Target, a group II intron maturase-specific domain-containing protein from Desulfobacter (possibly a single domain of it): MRRSPRSGKWYPHTEPSKRSVERIKATVKRLTHRRRTPISVPNLIDEINYAIQGWSAYFHYKHSTKVLARVKWFTEERVRKHLCVRHKVRTRTNGYKRFSTDFLYNKLYLYRIPTYAKWKRA

Starting binder, a 112-residue nanobody: EVQLVESGGGLVQAGGSLRLSCVASGITLSGRQLAWYRQPPGNERDWVATIYRGRTNYADSVKGRFTVSRDNAKNTLYLQMNSLEPEDTATYYCWDNNDEIWGQGTLVTVSS

In silico complex, binder last:
Amino acid sequence: MRRSPRSGKWYPHTEPSKRSVERIKATVKRLTHRRRTPISVPNLIDEINYAIQGWSAYFHYKHSTKVLARVKWFTEERVRKHLCVRHKVRTRTNGYKRFSTDFLYNKLYLYRIPTYAKWKRA
Amino acid sequence: EVQLVESGGGLVQAGGSLRLSCVASGITLSGRQLAWYRQPPGNERDWVATIYRGRTNYADSVKGRFTVSRDNAKNTLYLQMNSLEPEDTATYYCWDNNDEIWGQGTLVTVSS
């Protein structure tokens, strides 16, 4: 985390450290463990959303896009894998068909870690 | 088309309160992840608060002073801002994480 307060205040201008990235990935992996299939999908998504939103809120998307994209992709893959195990979907192809990226975000309301140009000023 | 429209900004004395509104059209806010961000003059946008279903999360700088809420019947997101400080001066934006849509913003100026 990097200090650069303009009015003596904290601003989130820092890139995620390797350690911070490993910790959020470990959290997402723990939350999506196959042992957790008794947890309802809405509650599971809520826990994941809280973790990844809290983690990503302190990083400036302009300076962290590649790292944020890596965590975003990791989260998608872990959620998809968990759902596949939970629903006995055995092939990667069928997993992507049934639990598409649009399904994760638009049906399950997984938090979209901000990595797109829409976050940048014009 | 999907739109988010903020209102309720203005000039307020330090220690005062304001309530911001963000009215959505073209989407139903229920079940969505919604957030408030703010952009202080000459600075980048900073996260303020997030609401998802019944769960809320806040930036450390606003915890205990700001409250985010949602009225699904009115399709409106709110930000109640209490104990305002000059450092809260910014343009406030609502954000729909699911469709990645920004509102146009509402200016809040907090004077000493």

Numbering is sequential along each chain, without an antibody scheme. The nanobody's CDR2 initially meets the target's helical residues D46, N49 and Q53, while CDR1 and CDR3 meet a target loop carrying Y109, Y111 and R112. Framework residues cover the target's A57 and W119. All structures and outcomes here are computed, with no experimental measurement.

## Design 1: Y52->F/R55->K/N98->R

In the binder's CDR2, Y52 hydrogen-bonds to target D46 and packs against D46 and N49, while R55 grazes D46. In CDR3, N98 rests on target Y109 and hydrogen-bonds to the Y105 backbone and, through its own backbone, to R112. The variant is predicted to bind less tightly than the starting design. It has no reliable pose. Losing the tyrosine hydroxyl or placing a positive charge near target R112 could contribute, but the edits cannot be separated.

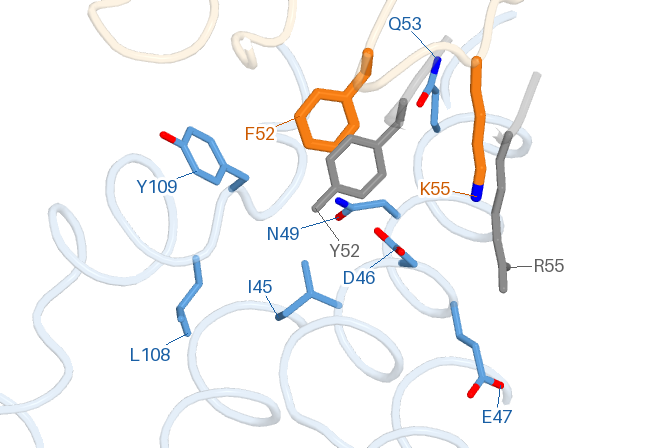
Y52->F and R55->K near target D46, N49 and Q53, with old side chains gray, new ones orange and target residues blue. These views use one predicted model apiece and draw its polar contacts as dashes; the text follows the consensus of the predictions, so the two can differ.

## Design 2: N98->W

This edit replaces only binder N98, the neighbor of target Y105, Y109 and R112. With tryptophan there, the binder is expected to bind less strongly than the starting design. The complex becomes uncertain, perhaps because the large indole fits poorly and cannot reproduce the hydrogen bond to Y105.

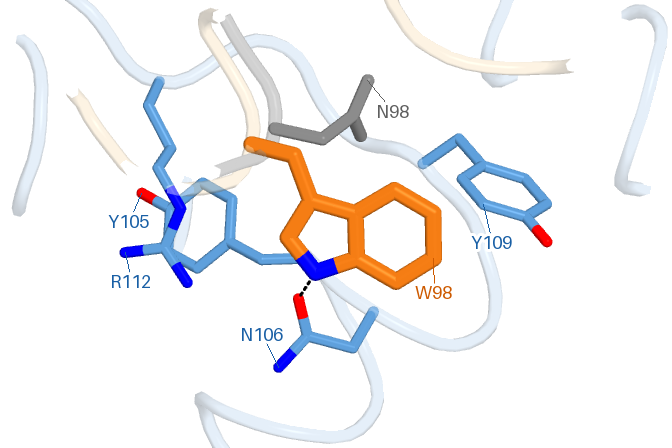
N98->W beside target Y105, Y109 and R112.

## Design 3: G31->Y/R55->S/N97->S

Binder G31 in CDR1 brushes target Y109, and R55 brushes target D46. Binder N97 in CDR3 packs against target Y111 and R112 and hydrogen-bonds to the R112 backbone. Predicted affinity decreases relative to the starting design. No dependable pose emerges. Serine may be too short to make asparagine's bond, although the other edits could also matter.

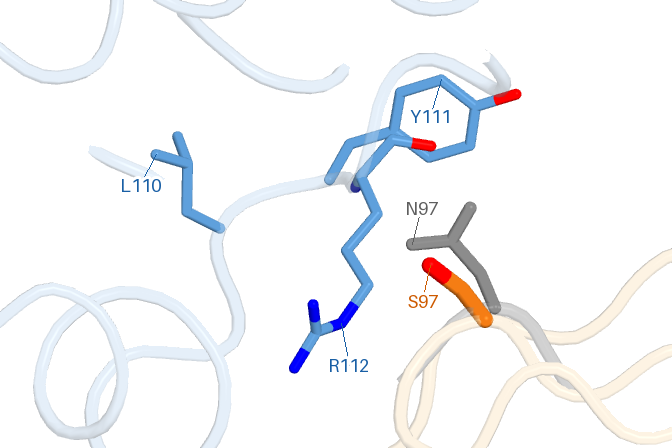
N97->S, laid onto the earlier design's pose, beside target L110, Y111 and R112.

## Design 4: N57->P/N97->T/N98->L

Binder N57 in CDR2 hydrogen-bonds to target Q53, while N97 and N98 hold the target loop around R112. The variant's computed affinity probably sinks below that of the starting design. Its placement is unresolved. Three hydrogen-bonding amides disappear together, and proline restricts the backbone, so several causes are plausible.

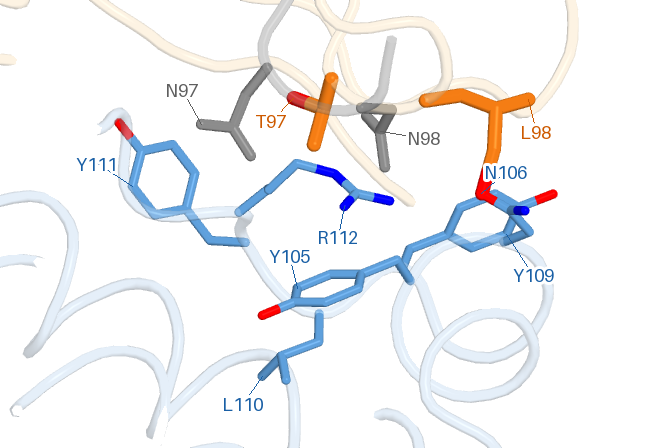
N98->L and N97->T near target Y105, Y109, Y111 and R112.

## Design 5: R53->K/N98->F

Binder R53 in CDR2 makes only marginal contact with target P42 and D46, and N98 lies against target Y109. By prediction, this variant should bind less tightly than the starting design. With no trustworthy pose, the contacts cannot show whether the lysine or the phenylalanine is responsible.

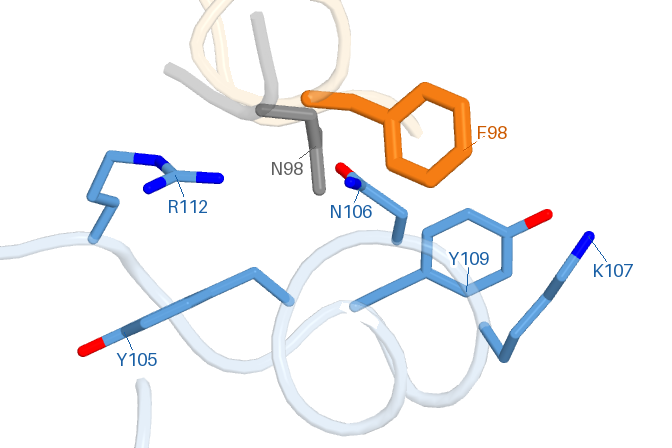
N98->F near target Y105, Y109 and R112.

## Design 6: Y52->D

Binder Y52 lies against target D46 and N49, with a hydrogen bond to D46. If it becomes aspartate, modelled binding is weaker than in the starting design. The binder has no well-defined position. A likely reason is repulsion between the new carboxylate and target D46.

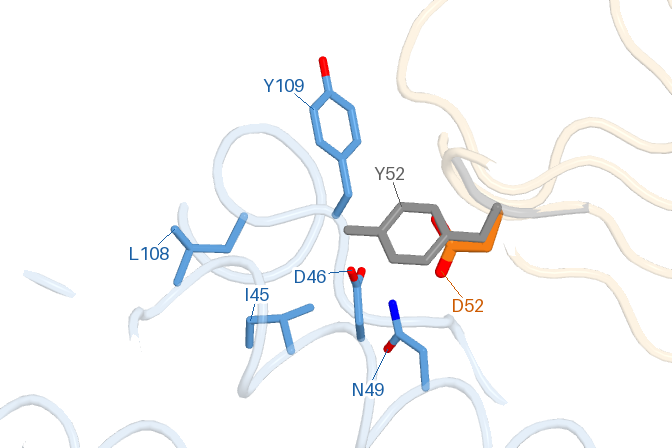
Y52->D, laid onto the earlier design's pose, near target D46 and N49.

## Design 7: G54->T/R55->K

In CDR2, binder G54 has no consistent target contact, and R55 only skims target D46. Predicted affinity increases greatly over the starting design. Binder T54 hydrogen-bonds to target D46, and K55 packs against target Y50. Elsewhere, binder Q33 gains a hydrogen bond to target N49 and packing on Y109, and binder Y52 bonds to target Q53.

Threonine's hydroxyl suits a carboxylate, and lysine's methylene chain suits an aromatic ring. Together they probably seat CDR2 better on the helix, though neither is tested alone. Both carry forward in the best design so far.

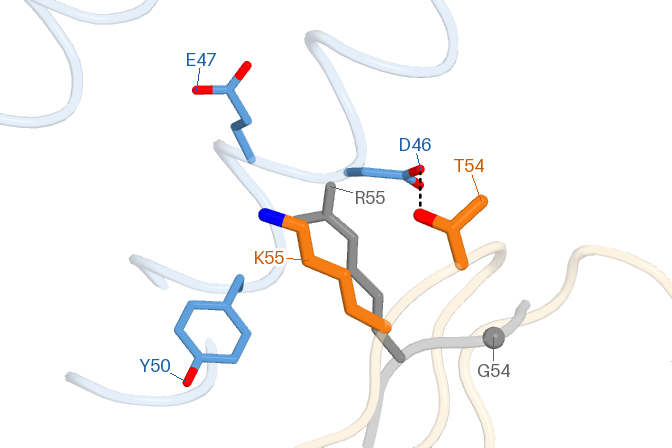
R55->K and G54->T beside target D46, E47 and Y50.

## Design 8: S30->N/N98->I

Binder S30 in CDR1 grazes target Y109. Binder N98 packs on the same ring and keeps its backbone bond to target R112. The variant's modelled affinity probably falls far below that of the best design so far. No convincing pose remains. Isoleucine branches close to the backbone and might disturb that bond, but an effect of N30 cannot be excluded.

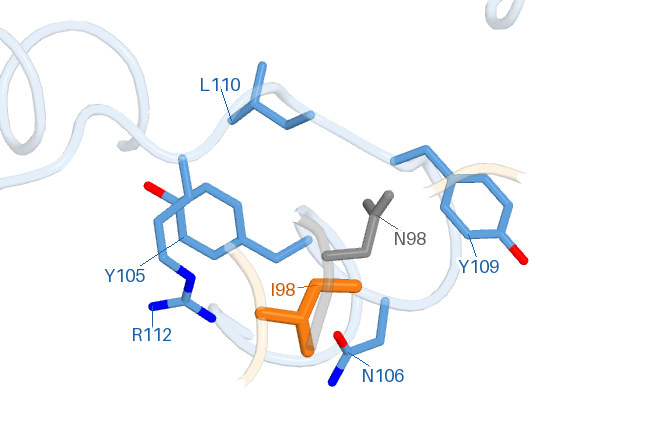
N98->I near target Y105, Y109 and R112.

## Design 9: G31->R/W95->Y/N98->H

Binder G31 and CDR3 residue W95 lightly contact target Y109 and K118, respectively, while N98 engages target Y109 and R112. The variant is predicted to bind more tightly than the best design so far. Binder R31 packs on target Y109, Y95 brushes target W119, and H98 preserves both contacts of N98. Binder Q33 loses its bond to target N49 and its packing on Y109.

Arginine offers the Y109 ring a surface that glycine lacks, and histidine keeps position 98 polar while adding a small ring. Either may help, but no edit is isolated. All three carry forward.

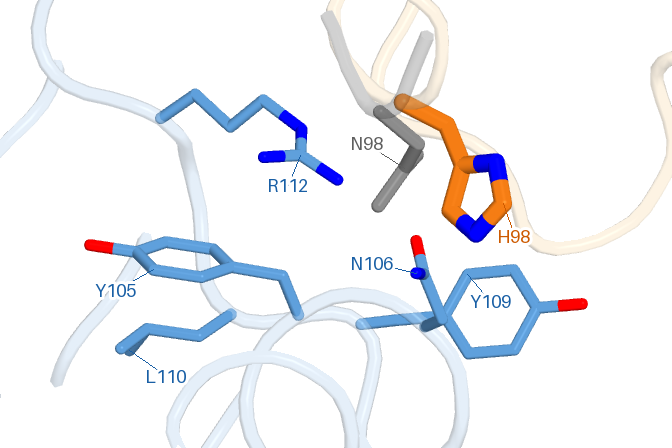
N98->H beside target Y105, Y109 and R112.

## Design 10: N97->L

Binder N97 sits against target Y111 and R112, hydrogen-bonded to the R112 backbone. With leucine in its place, the binder is expected to bind far less strongly than the best design so far. The pose becomes unreliable. Leucine is similar in size but has no polar side-chain group, suggesting that the amide's hydrogen bond matters more than filling the space.

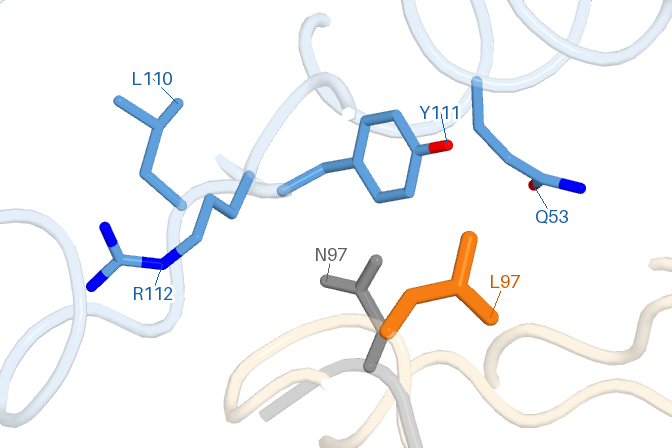
N97->L near target L110, Y111 and R112.

## Design 11: Y52->S

Binder Y52 now packs on target N49, Y50 and Q53 and hydrogen-bonds to Q53. Computed affinity increases relative to the best design so far. S52 makes no steady target contact, but binder Q33 gains packing on target N49, and T54 on target D46. A small, neutral residue may let these neighbors settle closer without the charge that aspartate brought in design 6. The edit carries forward.

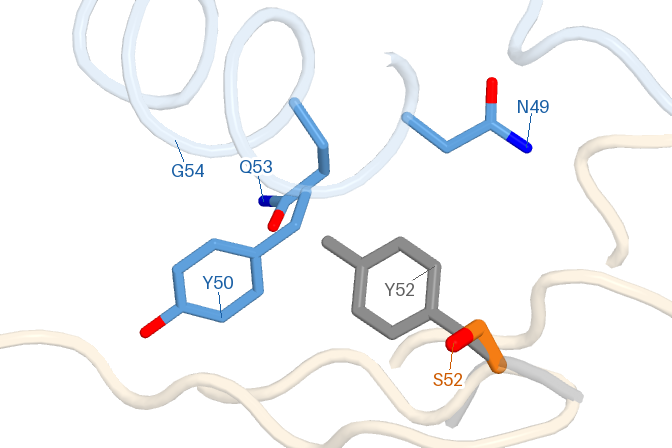
Y52->S near target N49, Y50 and Q53.

## Design 12: R53->K

Binder R53 now packs on target P42 and D46, hydrogen-bonds to N43 and forms a salt bridge with D46. The variant's predicted affinity probably drops far below that of the best design so far. K53 only grazes P42 and D46, and binder T54 loses its packing on D46. New contacts from binder Q33 to target N49 and from K55 to target D46 do not compensate. Charge alone seems insufficient: arginine's longer, flat guanidinium can bond to two partners where lysine apparently cannot.

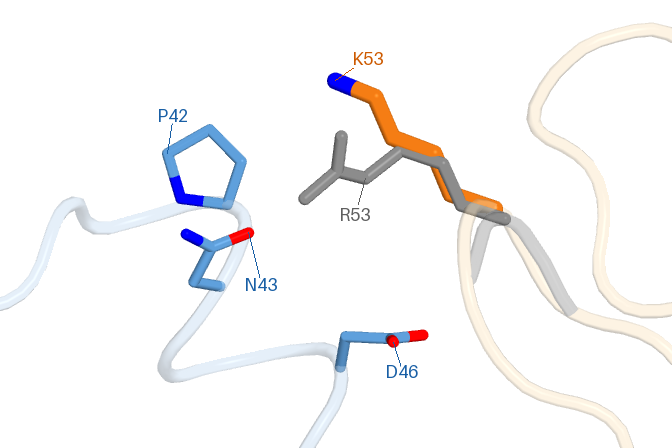
R53->K near target P42, N43 and D46.

## Design 13: R31->N/K55->R/N97->S

Binder R31 rests on target Y109, K55 on target Y50, and N97 holds target Y111 and R112. The variant is predicted to bind far less tightly than the best design so far. Its docking is uncertain. The result fits a need for asparagine at 97, but two packing residues change as well.

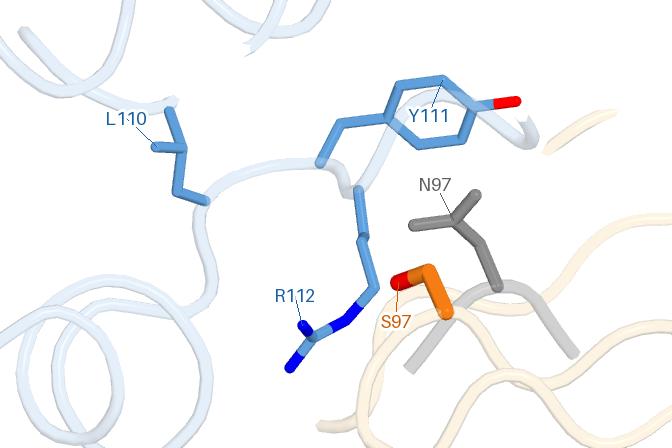
N97->S near target L110, Y111 and R112.

## Design 14: T54->Y/T56->L/N97->W

Binder T54 packs on and hydrogen-bonds to target D46, T56 in CDR2 skims target Y50, and N97 bonds to the target R112 backbone. If all three are replaced, modelled binding is far weaker than in the best design so far. No credible pose is found. Large rings at 54 and 97 may crowd sites suited to short polar groups, though their separate effects are unknown.

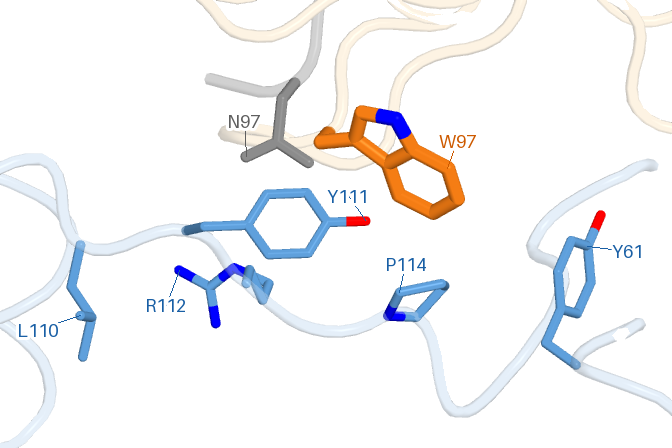
N97->W near target Y111, R112 and P114.

## Design 15: R32->Y/A59->Y/H98->F

Binder R32 in CDR1 and H98 both pack on target Y109, with H98 also backbone-bonded to target R112. Binder A59 in CDR2 brushes target Y58. Predicted affinity decreases relative to the best design so far. Yet Y32 still packs on Y109, Y59 packs on Y58, and F98 keeps the histidine's contacts while adding target N106. These contacts do not explain the decline, but they show that phenylalanine can fit at 98 in this background.

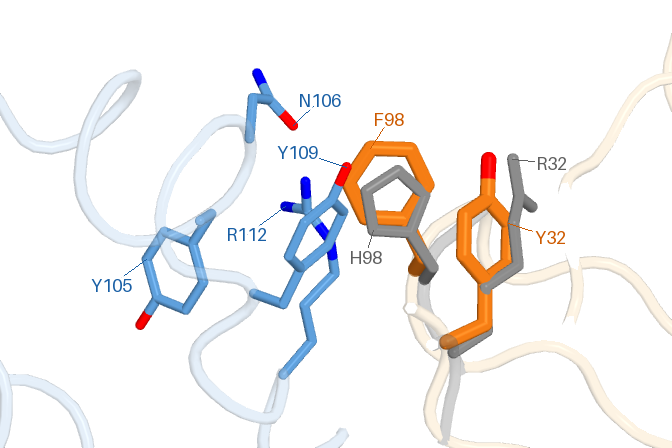
H98->F and R32->Y near target N106, Y109 and R112.

## Design 16: Q33->P

Binder Q33 in CDR1 packs against target N49 and Y111. The variant's computed affinity probably stays about level with the best design so far. P33 retains only the Y111 contact, while binder K55 gains packing on target D46. The glutamine amide thus appears dispensable here. With no clear gain, Q33 is kept.

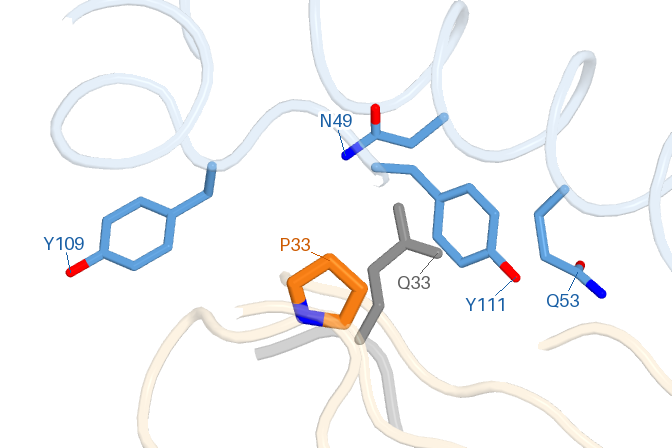
Q33->P near target N49 and Y111.

## Design 17: N97->D

Binder N97 packs on target Y111 and R112 and bonds to the R112 backbone. The aspartate variant is expected to bind far less tightly than the best design so far. It has no reliable pose, despite offering a negative charge near an arginine. Aspartate keeps the shape but cannot donate a side-chain hydrogen bond, suggesting that asparagine donates to a backbone carbonyl.

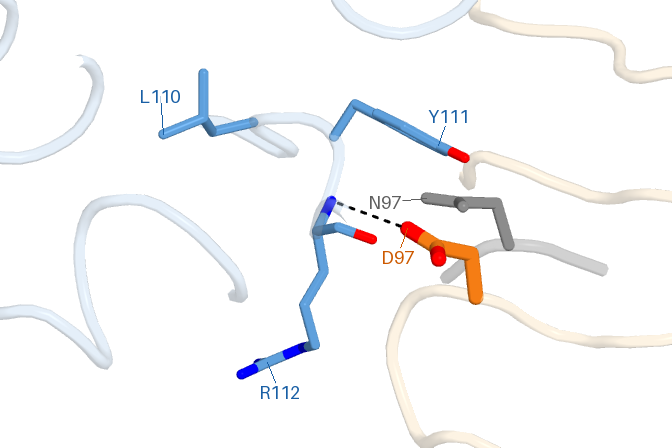
N97->D near target L110, Y111 and R112.

## The resulting design

Design 11 is the best overall, carrying G31->R/Y52->S/G54->T/R55->K/W95->Y/N98->H. It has a confidently modelled interface and is predicted to bind far more tightly than the starting design.

Final sequence: EVQLVESGGGLVQAGGSLRLSCVASGITLSRRQLAWYRQPPGNERDWVATISRTKTNYADSVKGRFTVSRDNAKNTLYLQMNSLEPEDTATYYCYDNHDEIWGQGTLVTVSS

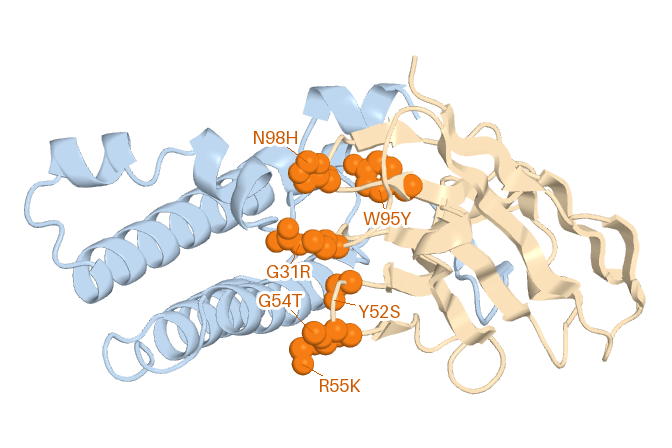
The final complex, with the target pale blue, the binder pale orange and side chains that differ from the start as orange spheres.

## What the target favors

On the target helix, the predictions favor arginine at binder position 53 to engage target N43 and D46, with threonine at 54 bonding to D46 and lysine at 55 lying on target Y50. Position 52 does best with small, neutral serine in that setting. Binder T50 and N57 supply hydrogen bonds to target Q53.

At the target loop, they favor asparagine at binder position 97, since every variant replacing it loses a reliable pose. Arginines at 31 and 32 and histidine at 98 pack on target Y109, while position 33 tolerates proline. Binder Y37, Y95 and W102 provide aromatic cover for target W119, and W47 covers target A57 and Y58, although among these only position 95 is varied.

The predictions argue against lysine at 53, aspartate at 52 and any tested replacement at 97. They also disfavor tryptophan at 98, where the other nonpolar residues tried appear only in designs predicted to be weaker.